Q: A helical lysine on the target, a DUF4019 domain-containing protein from Bacteroidota, meets an aspartate from each chain of this antibody Fv.

The target is: MKKILLLSLLTFLTHYSYCQSTPESIVAEFFKEYPKGPAKAVETLYATNPWSTRNRDGIEQIKSEVNKLTLDYVGKYHGYEPITKRHAGNSFALHSYLVRYDRQPLRFTFEFYKADDKWIVYAFKFDSNIDDELEESAKLNYFSSEPK

The starting antibody is: VH: EVQLQESGPSLVKPSQTLSLTCSVTGDSIDGVYWSWIRKFPGNKLEYMGYIFSDRLPAYHPSLKSRISITRDTSKNQHYLQLSSVTTEDTATYYCANDSDLYWGEGTLVTVSA VL: DIVLTQSPATLSVTPGDSVSLSCRASQSVDRSVHWYQQKSHESPRLLIKYGTTRESGIPSRFSGSGSGTDFTLSINSVETEDFGMYFCQQNFSAPDTFGGGTKLEIK

Predicted complex (target, then binder):
Amino acid sequence: MKKILLLSLLTFLTHYSYCQSTPESIVAEFFKEYPKGPAKAVETLYATNPWSTRNRDGIEQIKSEVNKLTLDYVGKYHGYEPITKRHAGNSFALHSYLVRYDRQPLRFTFEFYKADDKWIVYAFKFDSNIDDELEESAKLNYFSSEPK
Amino acid sequence: EVQLQESGPSLVKPSQTLSLTCSVTGDSIDGVYWSWIRKFPGNKLEYMGYIFSDRLPAYHPSLKSRISITRDTSKNQHYLQLSSVTTEDTATYYCANDSDLYWGEGTLVTVSA
Amino acid sequence: DIVLTQSPATLSVTPGDSVSLSCRASQSVDRSVHWYQQKSHESPRLLIKYGTTRESGIPSRFSGSGSGTDFTLSINSVETEDFGMYFCQQNFSAPDTFGGGTKLEIK
């Protein structure tokens, strides 16, 4: 193998991995890019889904919305943590994350779809509904703690 | 189907607090950016600030010391308060949905002694 | 704050003329410029969102173009109901800002 070809393949595999890996790896790449430019991170996220251009206005709307999460509004970004993961069968997944800012956390929610063997982003949104999710999780844990 | 309606006094005296209500029908105010915009005589528009789904407003720096934007999800309303008004605050005040770019009908507020 | 400069300030035309209105941003705002029409005593009416997308119910004689810093609203064959004020807005970078407007008036 020529050294130039191997280096080119490695660069290509890195890009490929971001777009076609697991839901978790897509999220990790999103949050790696997020502090550099939230709107660009959203654009790159939806680039995993070739059908997303049929909803260009929705993508532009969410890009504008994440850009309003300014230092003056929420403070400095400090990272993310998983909250919950849910599935519809093996091919549709919802992953929610607690995103930490100086002023308060926000909930980022990603939905993923795998029609064949590749995961793509189906939807992305954020909100401040952490307490609602904790209340629902507490109800589920209460019922789940009953004897099996 | 979504309607935004501003309400409040049309005349306010200098140094008082201007208080406006935006009532929203046909959509929930939770989970979107809600804003206040005013239009001065002479057609200059000013984006005053916004609130996202909870208790976190953001304000234009020039208004930060005298503006308050709040909401009440149980009434599906959000509110503007502007303290220490002067005649330069005379304007038509609009509430707006920043996500879907919808504006209310606007309400003229005149600040006069 | 991002400054939006609209030109011309006033545009006097005869019904049937075609016109172009300019909105220039002081720095890139990607596609996030929106165009509004406001007639006397009315609220702003959204015409074009995200630079190029015509809002539902807006006549096809209105079109938008541009991205980055240079945006254009075009009105093909102006009709009498089109006279009024036109504003651009950016919501890419907080705080949102508006252009100074272009008045479209009958010659």

What surrounds that lysine?

A: It is target K68, numbering sequentially along each chain. Nearby, the heavy chain covers target Y73 and F126, while the light chain faces the charged target residues D57, E60 and K63. All structures and binding effects here are computed predictions, not measurements.

Q: What happens with heavy-chain Y33K/D98N?

A: Heavy-chain Y33 rests against target E65, K68 and F126 and hydrogen-bonds to the E65 backbone, while heavy-chain D98 forms a salt bridge with K68. The variant scores far below the baseline, the best design so far, and has no reliable pose. Adding a positive charge near target K68 while removing a negative one probably hurts, though the two effects cannot be separated.

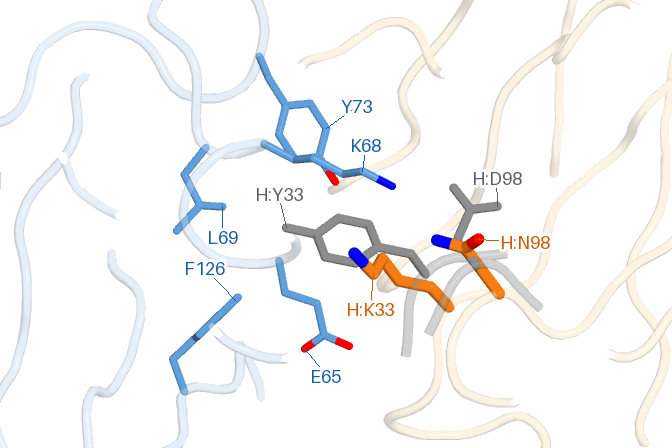
Heavy-chain Y33K/D98N is shown near target E65, K68 and F126, with old side chains gray, new ones orange and target residues blue. In every panel, a dashed line is a polar contact in that particular model; the text counts only contacts that most of the models share.

Q: And light-chain D30G/Y50D?

A: Light-chain D30 pairs with target K63, close to the like-charged E60, and light-chain Y50 lies across target D57, E60 and Q61. The predicted loss is large, leaving the antibody's placement uncertain. The new aspartate may be repelled by that acidic patch, and glycine cannot keep the salt bridge.

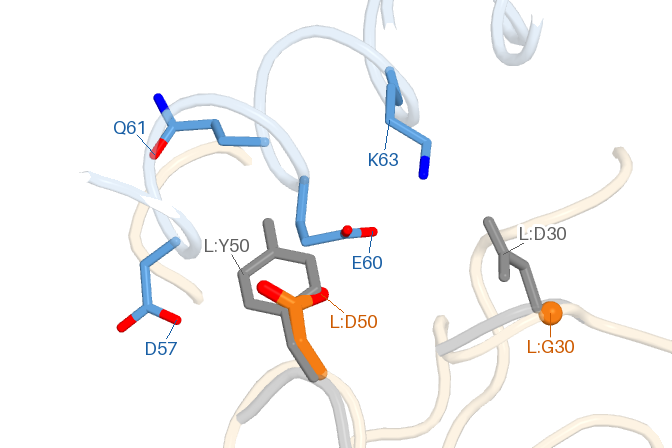
Light-chain D30G/Y50D is overlaid on the baseline pose beside target D57, E60, Q61 and K63.

Q: What about heavy-chain F52V/D98E?

A: Heavy-chain F52 touches target Y73, F126 and D127, with a backbone hydrogen bond to Y73, and heavy-chain D98 pairs with target K68. This scores below the baseline. Glutamate keeps the salt bridge, but valine makes no lasting contact, and light-chain N91 loses a hydrogen bond to target S64. The missing ring is the likelier cause.

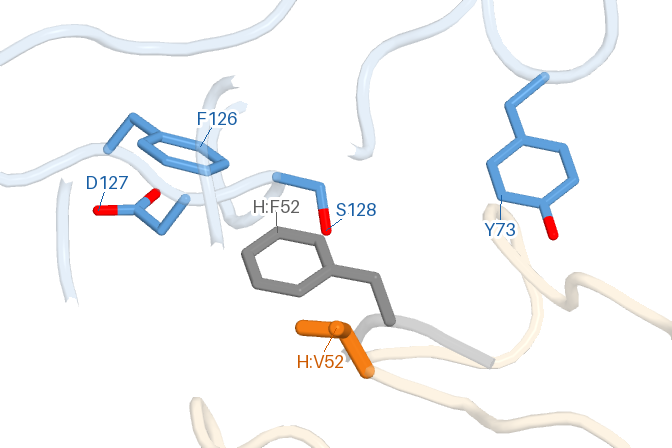
Heavy-chain F52V is shown with target Y73, F126, D127 and S128.

Q: How does heavy-chain F52R/D54L fare?

A: Heavy-chain F52 sits against the target's aromatic pair, whereas heavy-chain D54 has no stable partner. The variant falls far below the baseline, with no dependable pose. Arginine may be a poor substitute for a phenyl ring beside target Y73 and F126, though the leucine could contribute.

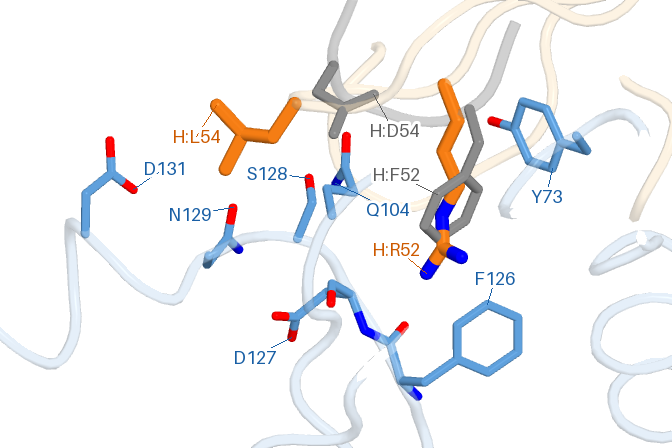
Heavy-chain F52R/D54L is overlaid on the baseline pose near target Y73, F126, D127 and D131.

Q: What does light-chain Y50R do alone?

A: It replaces the tyrosine covering target D57, E60 and Q61, and brings a large predicted loss. The new contacts cannot be placed. Since even a complementary charge scores poorly, this patch probably favors the ring's flat surface.

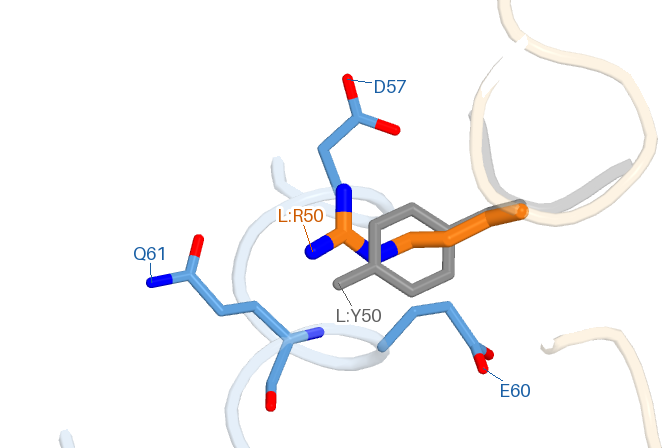
Light-chain Y50R is shown with target D57, E60 and Q61.

Q: And heavy-chain Y33Q with light-chain Y50P?

A: The first tyrosine contacts target E65, K68 and F126, the second target D57, E60 and Q61. The pair scores far below the baseline and yields no trustworthy arrangement. Removing both rings likely costs packing, and proline may also distort its loop.

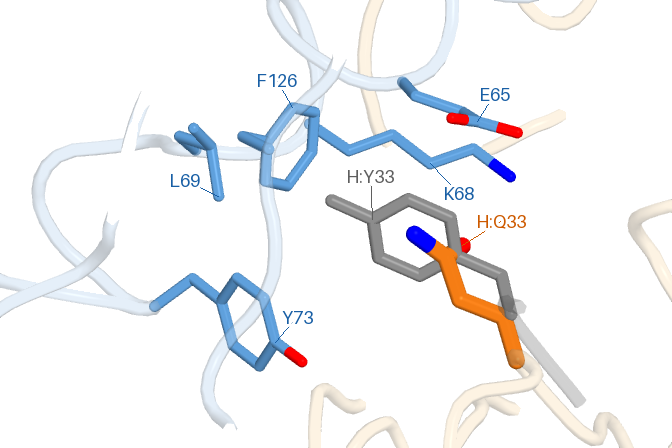
Heavy-chain Y33Q is shown near target E65, K68 and F126.

Q: What comes of heavy-chain Y33F/L56I?

A: Besides its ring contacts, heavy-chain Y33 bonds to the target E65 backbone. Heavy-chain L56 touches target Y73, R103 and Q104, with a backbone hydrogen bond to Y73. This is a predicted gain, and both substitutions enter the baseline. Phenylalanine keeps the packing without the hydrogen bond, suggesting the hydroxyl is dispensable. Isoleucine keeps the backbone bond but packs only against target R103, and heavy-chain F52 adds contact with target S128. Neither substitution can be credited alone.

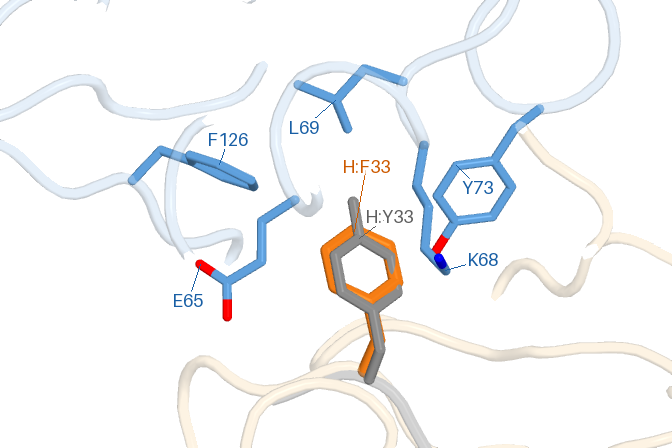
Heavy-chain Y33F is shown near target E65, K68 and F126.

Q: What about heavy-chain I56D?

A: That isoleucine leans on target R103 and bonds through its backbone to target Y73. The variant scores below the baseline. Aspartate forms a salt bridge with R103 but gives up both earlier interactions, which the charge pair apparently cannot repay.

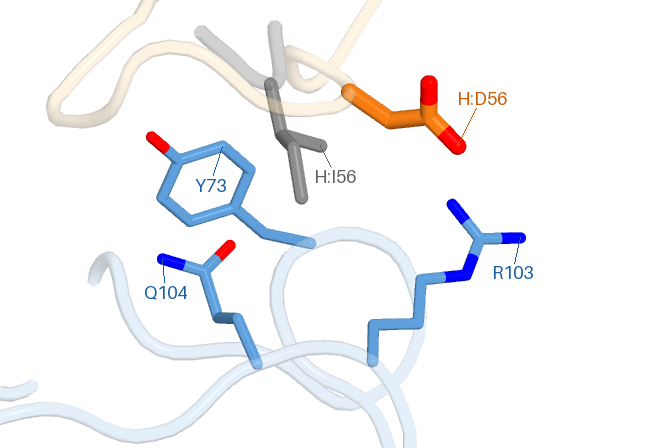
Heavy-chain I56D is shown with target Y73, R103 and Q104.

Q: And heavy-chain P57A?

A: The proline only grazes target Y73 and R103. Alanine scores above the baseline and is carried forward. Its own contact is just as marginal, but heavy-chain S53 gains a hydrogen bond to target Q104. Removing proline's constraint may let the loop settle better.

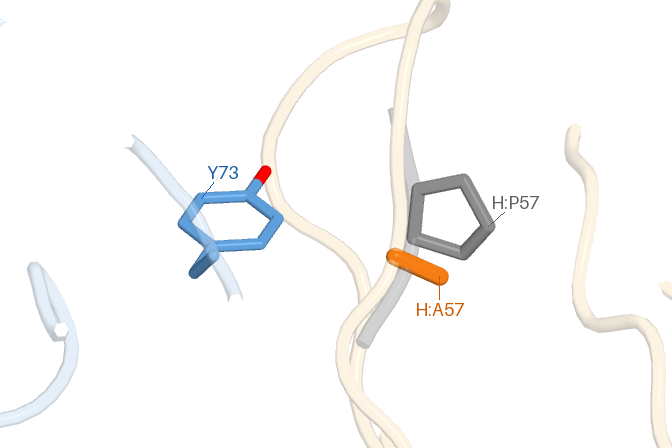
Heavy-chain P57A is shown beside target Y73.

Q: How about light-chain S32K/N91S?

A: Light-chain S32 brushes target E60, and light-chain N91 makes a backbone hydrogen bond to target S64. A large predicted loss follows, with no clear pose to explain it. Lysine might crowd the helix, or serine might support the loop less well.

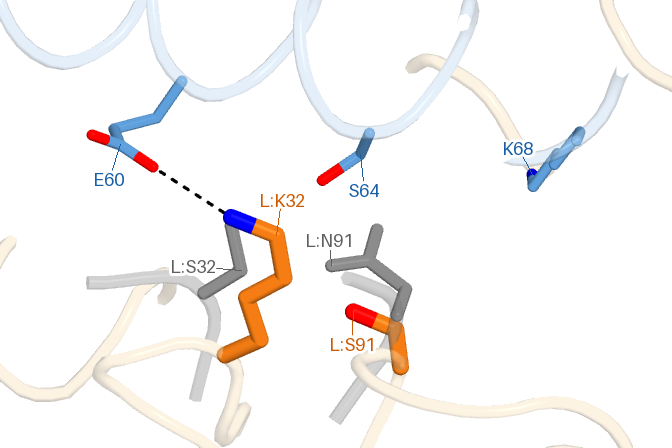
Light-chain S32K/N91S is shown with target E60, S64 and K68.

Q: What happens with heavy-chain I56L and light-chain P95I?

A: In the current baseline, heavy-chain I56 touches target Y73, R103 and Q104, while light-chain P95 has no consistent contact. The result is a predicted gain, so both are kept. The restored leucine makes the same contacts and light-chain I95 still makes none, but neighboring A94 gains a backbone hydrogen bond to target K68. Replacing a proline may again help a loop adjust, although the leucine's share is unknown.

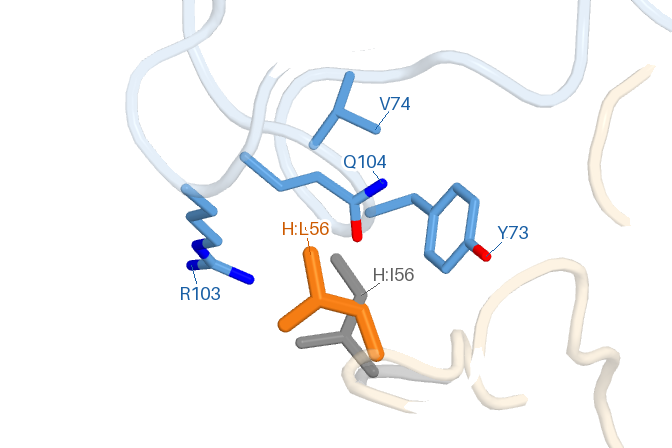
Heavy-chain I56L is shown with target Y73, V74, R103 and Q104.

Q: And heavy-chain F33I/L56A?

A: Heavy-chain F33 meets target E65, K68 and F126, and heavy-chain L56 meets target Y73, R103 and Q104. This variant comes in below the baseline. Isoleucine no longer reaches F126, nor alanine Q104. Heavy-chain D30 also loses its hydrogen bond to target N129, though light-chain S93 gains a backbone bond to target K68. The smaller side chains probably cover too little surface.

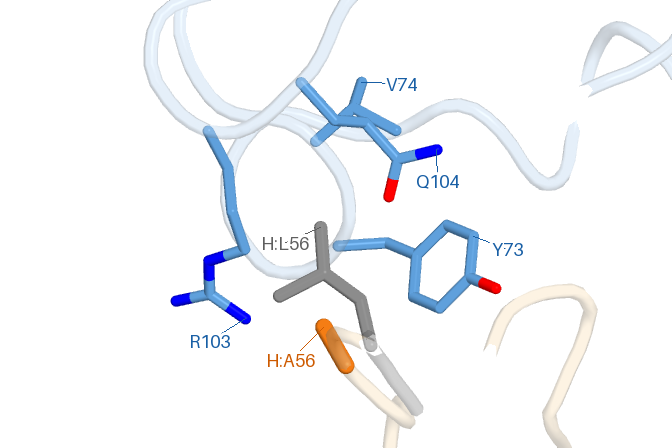
Heavy-chain L56A is shown with target Y73, V74, R103 and Q104.

Q: What about heavy-chain S53L with light-chain A94N?

A: The serine hydrogen-bonds to target Y73 and Q104, and the alanine both touches and bonds to target K68. The predicted loss is large. Leucine lies against target D127 and S128 instead, while asparagine keeps only the backbone bond. Heavy-chain D30, Y50 and F52 lose hydrogen bonds to target N129, K68 and Y73, respectively. New contacts elsewhere, including salt bridges to target D57 and D132, seem unable to offset that disrupted network.

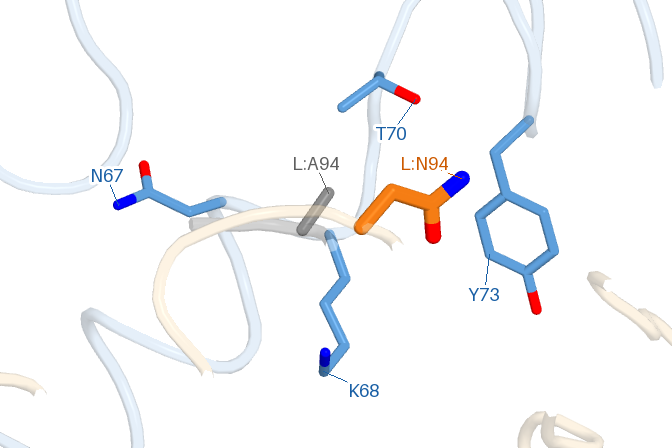
Light-chain A94N is shown with target N67, K68, T70 and Y73.

Q: What does light-chain D30S do?

A: The aspartate pairs with target K63 while sitting near target E60. The variant scores about level with the baseline and is not kept. Serine hydrogen-bonds to both, perhaps giving up attraction and repulsion in equal measure. Light-chain R31 gains a salt bridge to target D57, and a hydrogen bond to target S64 passes from light-chain N91 to S32.

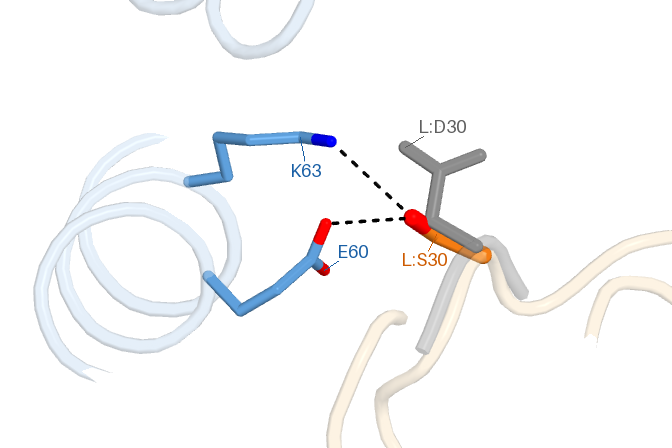
Light-chain D30S is shown with target E60 and K63.

Q: And light-chain F92N/D96K?

A: Light-chain F92 touches target A39 and makes a backbone bond to target N67, while light-chain D96 pairs with target K68. This is a predicted loss. Asparagine only skims N67, the new lysine sits near K68, and heavy-chain D98 stops packing against that residue. Charge repulsion is a plausible cause, alongside the missing ring.

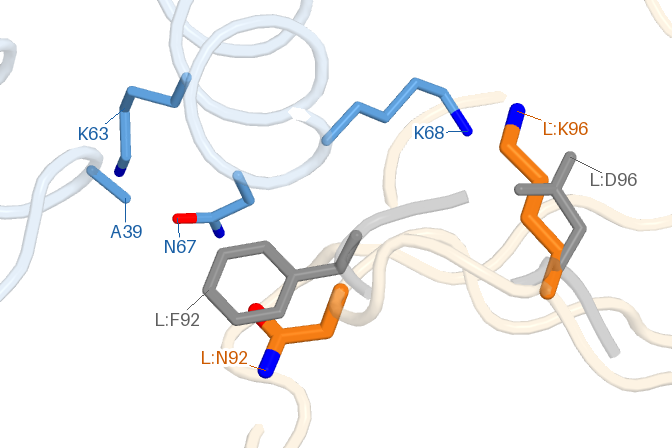
Light-chain F92N/D96K is shown with target A39, K63, N67 and K68.

Q: Which design scores best overall?

A: The one carrying heavy-chain Y33F/P57A and light-chain P95I, with heavy-chain L56 restored. It scores far above the start, and its predicted interface is confident.

Its sequence is: VH: EVQLQESGPSLVKPSQTLSLTCSVTGDSIDGVFWSWIRKFPGNKLEYMGYIFSDRLAAYHPSLKSRISITRDTSKNQHYLQLSSVTTEDTATYYCANDSDLYWGEGTLVTVSA VL: DIVLTQSPATLSVTPGDSVSLSCRASQSVDRSVHWYQQKSHESPRLLIKYGTTRESGIPSRFSGSGSGTDFTLSINSVETEDFGMYFCQQNFSAIDTFGGGTKLEIK

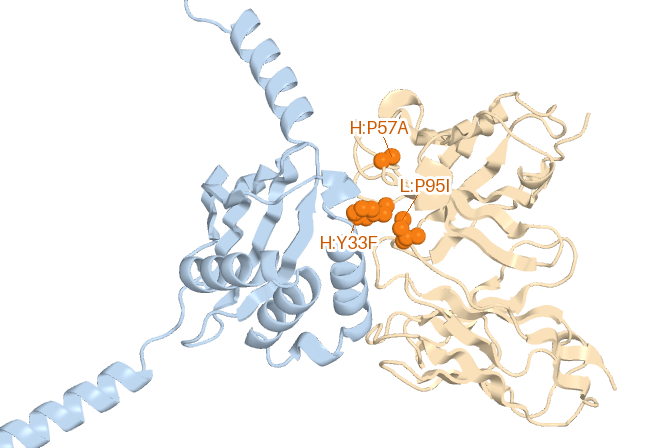
The whole final complex shows the target in pale blue, the antibody in pale orange and side chains differing from the start as orange spheres.

Q: What does this target want from a binder?

A: The predictions favor aromatic rings at heavy-chain 33 and 52, around target K68, Y73 and F126, and tyrosine at light-chain 50 over the acidic patch. They favor acids at heavy-chain 98 and light-chain 96 flanking target K68, a small hydrogen-bonding residue at heavy-chain 53, and leucine or isoleucine at heavy-chain 56 against target R103. Several of these preferences rest on paired substitutions.

Alanine is favored over proline at heavy-chain 57, replacing light-chain P95 may also help, and light-chain 30 tolerates serine. The predictions disfavor positive charge beside target K68, shrinking the packing residues, and trading a well-seated ring or hydrophobic side chain for a charge, even a complementary one.